The target is a YlxP-like protein from Chloroflexota.

Target sequence: MTVGLLSLHILIPGCRSLKEKRSRIKPLIARLRKEFNVSVAEMDYQDTWQEALLMVATVSNHQDHSQRSLQAVTDWIERCWPDVTIVNDTYEFL

Starting antibody Fv, numbered sequentially along each chain: VH: EVQLQQSGPELVKPGASVKISCKASGYTFTDYNMNWVKQSPEKSLEWIGEMYIGYRKITYNQNFKAKATLTVDQSSSTAYMQLKSLTSEDSAVYYCARSAVGSDPDAMYGMDVWGTGTTVTVSS VL: DIQMTQSPASLSASVGATVTITCRTSENIFGFLAWYQQRQGKSPQLLVYAASNLADGVPSRFSGSGSGTQYSLKINSLQSEDVARYYCQHILRAPVTFGGGTQLEIK

Predicted complex (target, then binder):
Amino acid sequence: MTVGLLSLHILIPGCRSLKEKRSRIKPLIARLRKEFNVSVAEMDYQDTWQEALLMVATVSNHQDHSQRSLQAVTDWIERCWPDVTIVNDTYEFL
Amino acid sequence: EVQLQQSGPELVKPGASVKISCKASGYTFTDYNMNWVKQSPEKSLEWIGEMYIGYRKITYNQNFKAKATLTVDQSSSTAYMQLKSLTSEDSAVYYCARSAVGSDPDAMYGMDVWGTGTTVTVSS
Amino acid sequence: DIQMTQSPASLSASVGATVTITCRTSENIFGFLAWYQQRQGKSPQLLVYAASNLADGVPSRFSGSGSGTQYSLKINSLQSEDVARYYCQHILRAPVTFGGGTQLEIK
């Protein structure tokens, strides 16, 4: 039993209010939950317009599956969500 | 009506370069990726690369990094691909194709509109 | 890179038959799979996106299914206009790759 954790520090270029940040981040979070069947929460920078720290979590019987799923999330955002930028991605397995 | 109109066929000599155009109409050009795809005479399809037009973010297939250069003219809604140092292996039909991005609620369309195709023939 | 293995490479069937084309991937692509139809001398056209959703204007006799590393395109009640080459494609990450294609013919 492995819990996989992905910490994503992202930039949201040109974002000019907390309302705008929410409108840009909520669809990303919803899409990650839907497409990758993961748990996602915003963990930091809640009061900062152009940054967010997202935590993505998955549970698997095998660490390899958890690692591949979390890497697929990062890769997918980089290709398919061009209006954010990943500054740092950190993986942990418990 | 969404359309991607490509430039006409090219007959070129080995070692030459060619620049293929892809003019978009009927949609907001800066909201989509533009992809380029090679179709060999054997009908295999290879992705060359993509540009997200809005931020000019370019990603190349590693196999084409030394061969292809992607550019855009936003004012004319036209994407370009230049192929250099042509050999007979570059003889193919080349397509442009748009794709949606993930922030679009209708994302996951794949390449929903393809260009008319540009045949490049490299003669000996 | 994600390898896309498409089978069969060619098939021939009678009008009215049901045919299935399969696409196997070298790793989980999480349903980020598209199917394309290319008629002779024409550009490819999107048939299916996200593994199972029909593109606009595609007849309901086409259907896509699958998950993980195994995906299928099914054509019910095959018609003569379905003669074409069919490709699968993943769109999960760069580089985007295609299956080798399947040529469909009518007996």

Nothing here comes from experiment; all structures and binding effects are computational predictions.

Is a variant with asparagine in place of VL Phe30 predicted to bind better than the starting design, worse, or the same?

Result: Much worse. In CDR-L1, Phe30 lies against target Phe36, Ser69 and Ala72, and with asparagine the complex cannot be modelled reliably. A small polar amide probably cannot cover this largely nonpolar patch. The starting design remains the incumbent, the best so far.

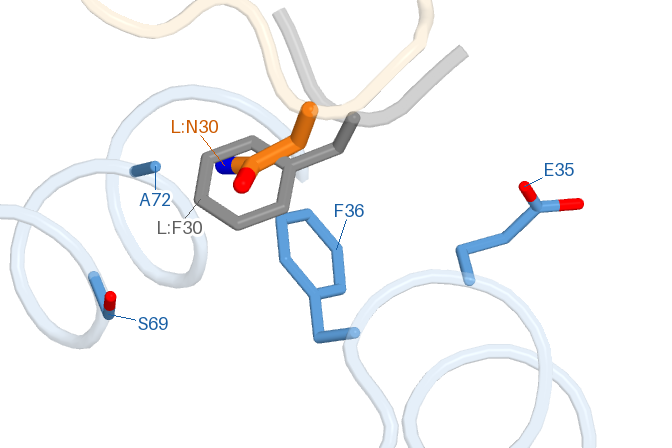
Asparagine in place of VL Phe30 near target Phe36, Ser69 and Ala72, with the old side chain gray, the new one orange and target residues blue. Only one of the repeated predictions is pictured each time, with dashes for its possible hydrogen bonds; the text follows the consensus of the predictions, so the two can differ.

Hypothetically, would glutamate in place of VH Arg56, serine in place of VH Ala107 and leucine in place of VL Ile91 make predicted binding worse or better?

Result: Neither, so none is kept. VH position 56 stays clear of the target, and 107 only grazes target Arg31. VL position 91 hydrogen-bonds to target Arg79 through its backbone, which leucine preserves. A new salt bridge between VL Arg93 and target Asp75 brings no net benefit.

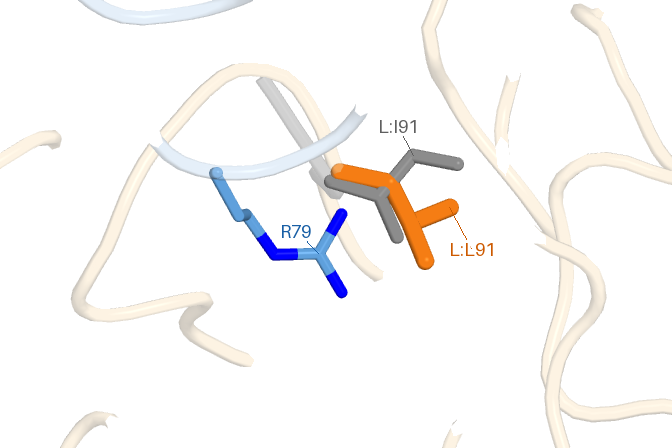
Leucine in place of VL Ile91, beside target Arg79.

Say we engineer in glutamine in place of VH Gly102, isoleucine in place of VH Ser103 and tryptophan in place of VL Phe32. Gain, loss, or no real change?

Result: A large predicted loss, with no dependable binding geometry. In the incumbent, the Gly102 backbone hydrogen-bonds to target Arg31 and Cys80, Ser103 meets target Trp81, and Phe32 nestles against target Glu35, Phe36 and Trp76. Each replacement is bulkier, so crowding is plausible, though none can be singled out.

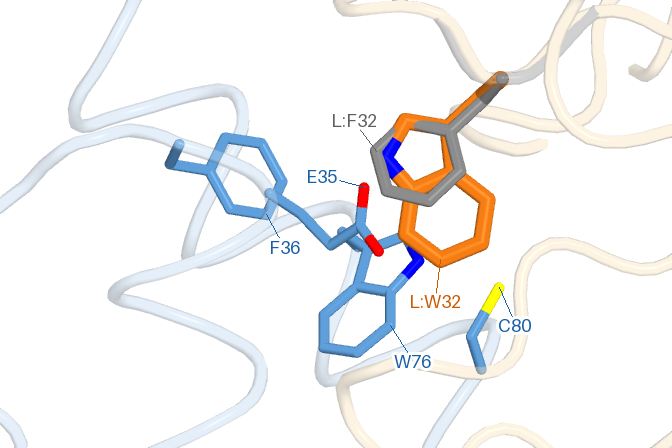
Tryptophan in place of VL Phe32, laid onto the incumbent's pose near target Glu35, Phe36 and Trp76.

Might a variant with histidine in place of VH Tyr52, threonine in place of VH Val101 and leucine in place of VL Ile91 be expected to bind more poorly?

Result: No; it should bind better, and it becomes the incumbent. Both VH positions still touch target Pro82, now with more polar side chains, and Leu91 keeps the backbone bond to target Arg79. These unchanged contacts explain neither the gain nor which substitution supplies it.

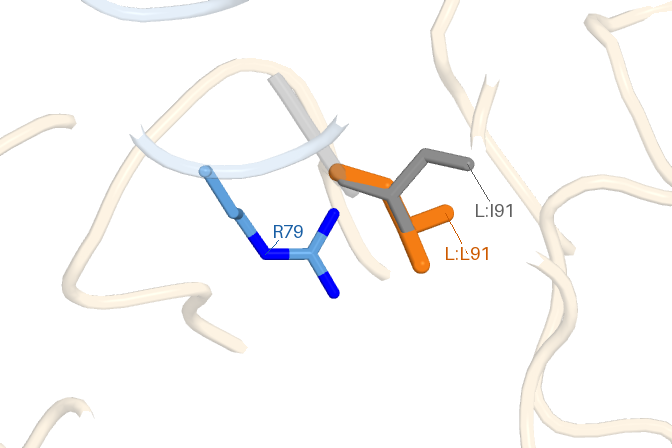
Leucine in place of VL Ile91, with target Arg79.

Should I prioritize arginine in place of VH Lys57?

Result: No; predicted binding falls sharply. Lys57, in CDR-H2, hydrogen-bonds to the backbone of target Glu78. Arginine bonds instead to the backbone of target Lys34 and Phe36, in a different pose. Keeping the positive charge is apparently not enough, and lysine's slim shape may matter.

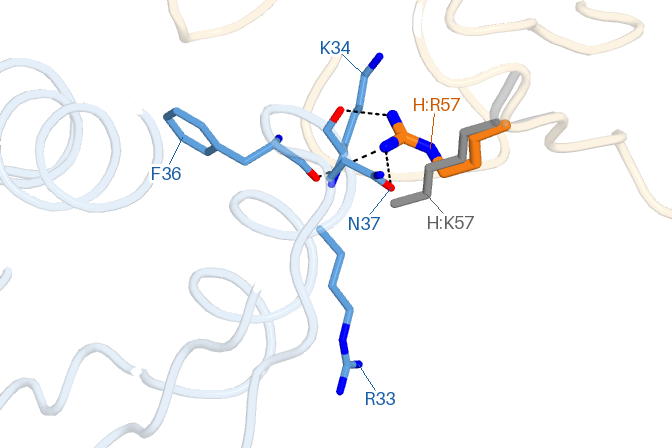
Arginine in place of VH Lys57 near target Lys34 and Phe36, with the old binder laid onto the new pose.

Thinking about tryptophan in place of VH Tyr55, arginine in place of VH Gly102 and valine in place of VH Pro105. Worth it?

Result: Probably not; binding is predicted to fall steeply. Trp55 retains the contacts with target Pro82 and Asp83. Arg102 reaches target Trp81 and forms a salt bridge with Asp83, while VH Tyr109 gains a hydrogen bond to target Glu35. However, glycine's backbone bonds to target Arg31 and Cys80 vanish, as do Pro105's light touch on Arg31 and VH Ser103's contact with Trp81. The new contacts may not compensate for a disturbed CDR-H3.

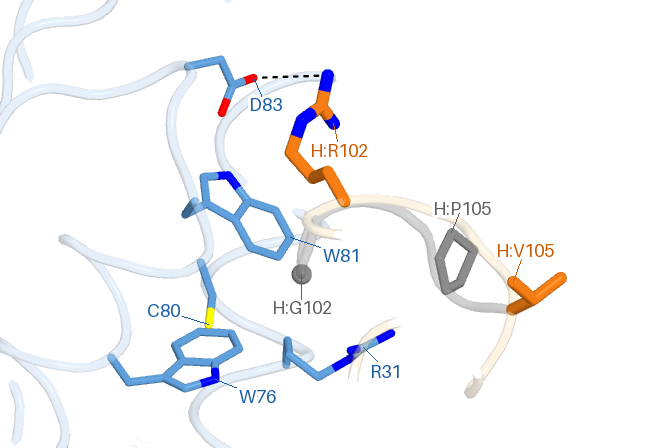
Arginine in place of VH Gly102 and valine in place of VH Pro105, near target Arg31, Cys80, Trp81 and Asp83.

Is a variant with valine in place of VL Phe30 predicted to bind better than the incumbent, worse, or the same?

Result: Worse. Valine still touches target Phe36 but loses Ser69 and Ala72. Together with the asparagine result, this suggests that the site needs reach as well as nonpolar character.

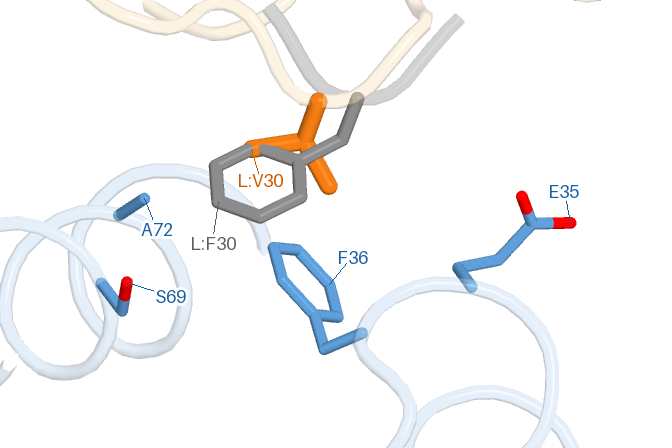
Valine in place of VL Phe30, near target Phe36, Ser69 and Ala72.

Hypothetically, would lysine in place of VL Arg93 make predicted binding worse or better?

Result: Neither, and arginine stays. In CDR-L3, both residues lie against target Asp75 and form a salt bridge with it. Either long, positive side chain seems to suit this carboxylate.

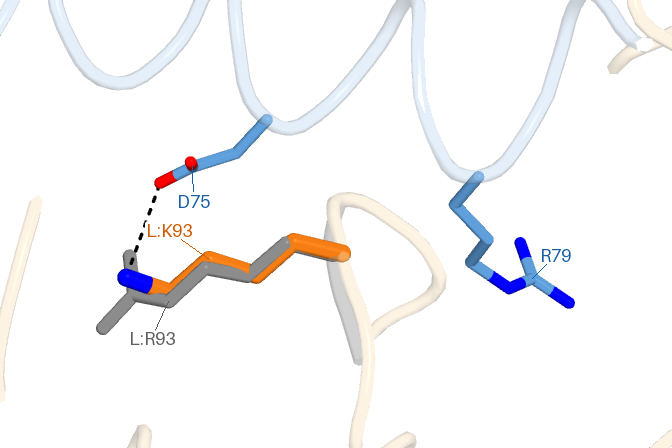
Lysine in place of VL Arg93, near target Asp75 and Arg79.

Say we put histidine in place of VH Lys57. Gain, loss, or no real change?

Result: A large predicted loss. The hydrogen bond to the backbone of target Glu78 disappears, and no lasting contact replaces it. Histidine is shorter and mostly uncharged; since arginine also fares badly, the site seems to need lysine's particular reach and tip.

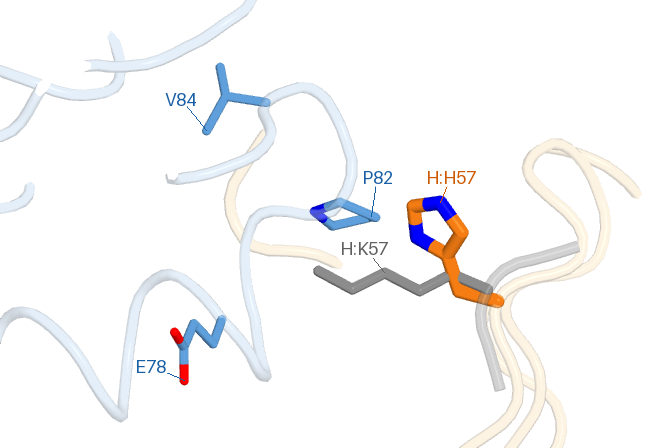
Histidine in place of VH Lys57, near target Glu78 and Pro82.

Might proline in place of VH Ser103, asparagine in place of VH Pro105 and leucine in place of VL Phe30 be expected to weaken binding?

Result: Yes, much poorer binding is expected, and the binder's placement becomes uncertain. The original residues touch target Trp81, Arg31 (lightly) and the Phe36 patch, respectively. Moving a proline could reshape CDR-H3, and leucine lacks phenylalanine's broad ring, but these effects cannot be separated.

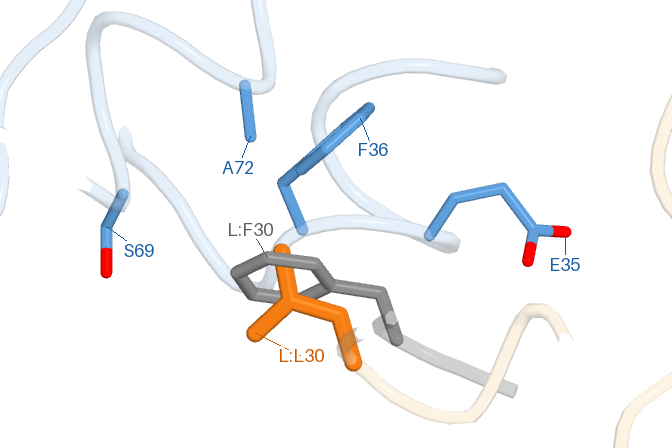
Leucine in place of VL Phe30, near target Phe36, Ser69 and Ala72.

Should I prioritize lysine in place of VH Ser99, leucine in place of VL Phe32 and isoleucine in place of VL Leu92?

Result: No; predicted binding drops heavily, and no trustworthy complex emerges. Ser99 has no regular target contact, but Phe32 and Leu92 both lean on target Phe36 and Trp76. Removing a ring and shifting a branch may spoil that nonpolar fit, although the lysine could also contribute.

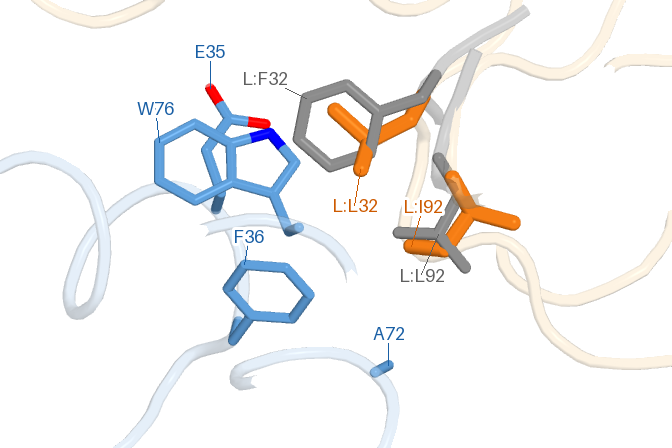
Isoleucine in place of VL Leu92 and leucine in place of VL Phe32, near target Phe36, Ala72 and Trp76.

Thinking about tyrosine in place of VL Leu91. Worth it?

Result: Probably not; a large fall in binding is predicted. The backbone bond to target Arg79 survives, so the contacts do not explain the loss. Perhaps the ring is too bulky for a space that accepts leucine or isoleucine.

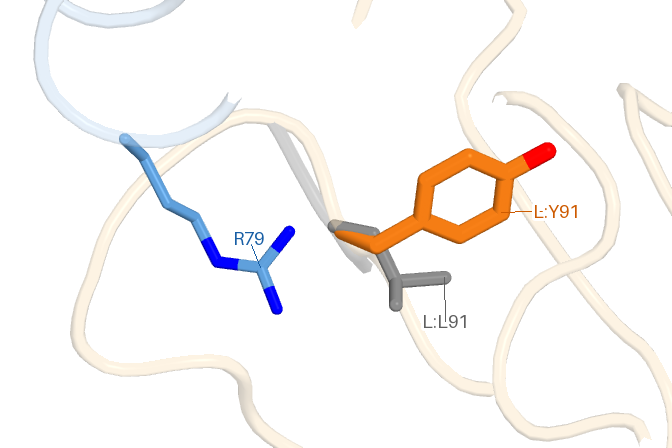
Tyrosine in place of VL Leu91, beside target Arg79.

Is a variant with arginine in place of VH Ser103, glycine in place of VL Phe30 and tyrosine in place of VL Phe32 predicted to bind better, worse, or the same?

Result: Much worse, with no convincing docked arrangement. Glycine removes the ring covering target Phe36, Ser69 and Ala72, a likely cost given the single substitutions there. Arginine's bulk near target Trp81 and tyrosine's hydroxyl near target Trp76 may add to it.

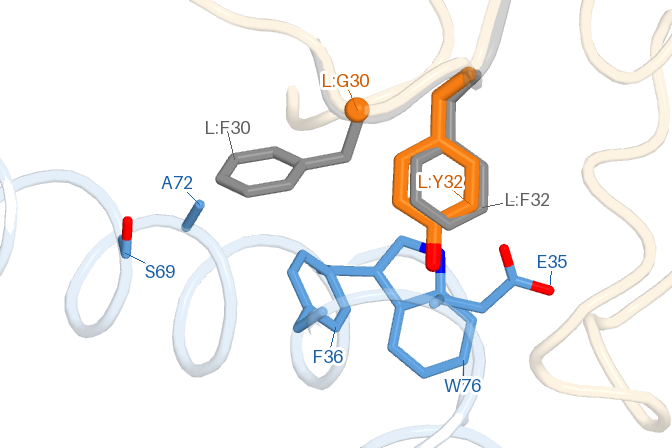
Tyrosine in place of VL Phe32 and glycine in place of VL Phe30, laid onto the incumbent's pose near target Phe36, Ala72 and Trp76.

Hypothetically, would glutamate in place of VH Asp104, arginine in place of VL Leu91 and glutamine in place of VL Ala94 make predicted binding worse or better?

Result: Far worse, and the binding mode is left unresolved. In the incumbent, Asp104 brushes target Arg31, Leu91 bonds to target Arg79, and Ala94 just reaches that same arginine. Added bulk and positive charge beside Arg79 could be responsible, but no substitution is isolated.

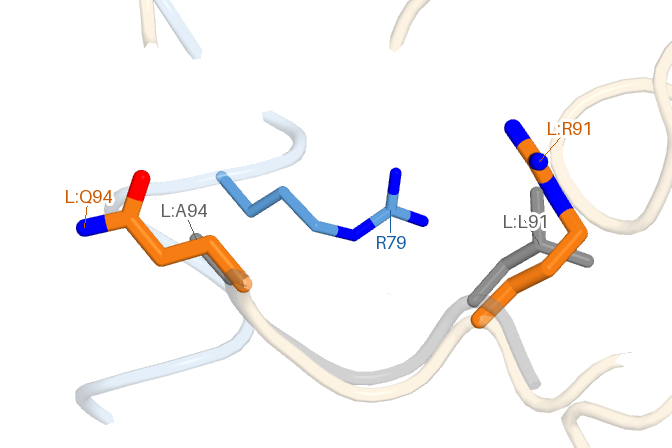
Arginine in place of VL Leu91 and glutamine in place of VL Ala94, near target Arg79.

Say we engineer in phenylalanine in place of VH Asn33 and isoleucine in place of VH Met34. Gain, loss, or no real change?

Result: A predicted gain, and both carry forward into the new incumbent. Neither original CDR-H1 residue holds a contact with the target. Phe33 now rests against target Pro82, while Ile34 stays out of contact. Aromatic rings pair well with proline, which offers a plausible explanation, though the substitutions are not tested separately.

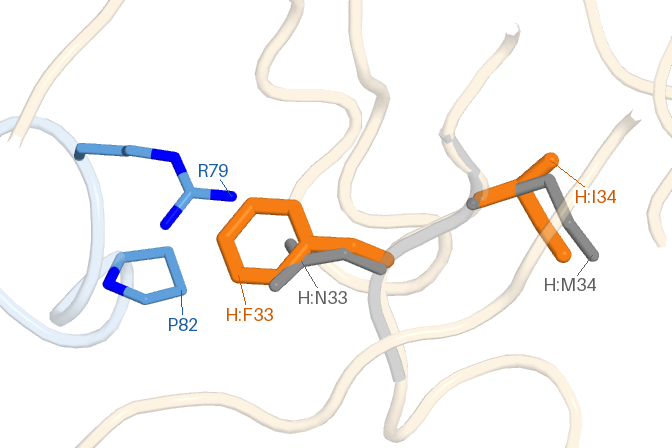
Phenylalanine in place of VH Asn33 and isoleucine in place of VH Met34, near target Arg79 and Pro82.

Might a variant with arginine in place of VH Met108 be expected to bind more poorly?

Result: No; it should bind better, and it becomes the incumbent. Neither residue makes a consistent target contact, so any effect is presumably indirect, perhaps through the shape of CDR-H3.

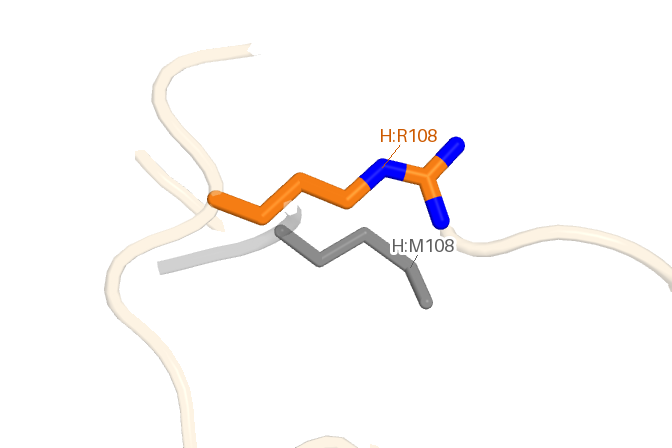
Arginine in place of VH Met108, with no target residue close enough to be drawn.

This last variant is the best overall, with a confidently modelled interface and far better predicted binding than the start. It carries VH Phe33, Ile34, His52, Thr101 and Arg108, plus VL Leu91.

Final sequence: VH: EVQLQQSGPELVKPGASVKISCKASGYTFTDYFINWVKQSPEKSLEWIGEMHIGYRKITYNQNFKAKATLTVDQSSSTAYMQLKSLTSEDSAVYYCARSATGSDPDARYGMDVWGTGTTVTVSS VL: DIQMTQSPASLSASVGATVTITCRTSENIFGFLAWYQQRQGKSPQLLVYAASNLADGVPSRFSGSGSGTQYSLKINSLQSEDVARYYCQHLLRAPVTFGGGTQLEIK

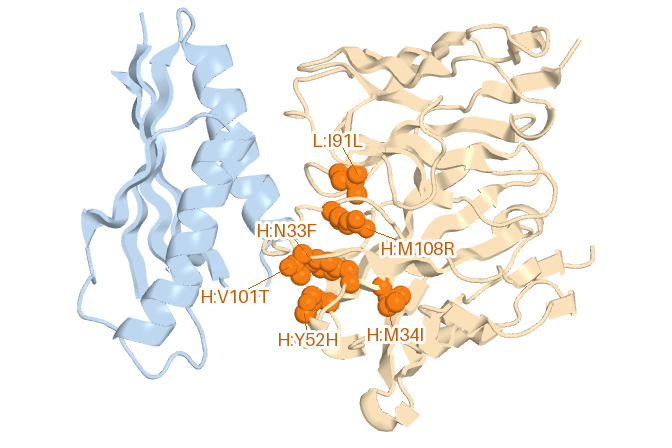
The final complex, with the target pale blue, the binder pale orange and side chains that differ from the start as orange spheres.

The predictions favor broad nonpolar cover of the target's helical surface around Phe36, Ala72 and Trp76, supplied by VL Phe30, Phe32 and Leu92. Around target Pro82 they favor a cluster of rings, VH Phe33, His52 and Tyr55, joined by Thr101. Small residues at VH 102 and 103 appear to let CDR-H3 approach target Arg31, Cys80 and Trp81, while VH Asp104 and Tyr109 add hydrogen bonds to Arg31. Arginine is preferred over methionine at VH 108.

Among the polar contacts, the predictions favor lysine at VH 57 for the backbone of target Glu78, and either arginine or lysine at VL 93 for target Asp75. Target Arg79 pairs with VH Glu50 and the backbone of VL 91, where a medium-sized aliphatic residue suits. They disfavor shrinking VL Phe30, replacing VH Lys57 with arginine or histidine, placing tyrosine at VL 91, and combinations that enlarge VH Gly102 or Ser103.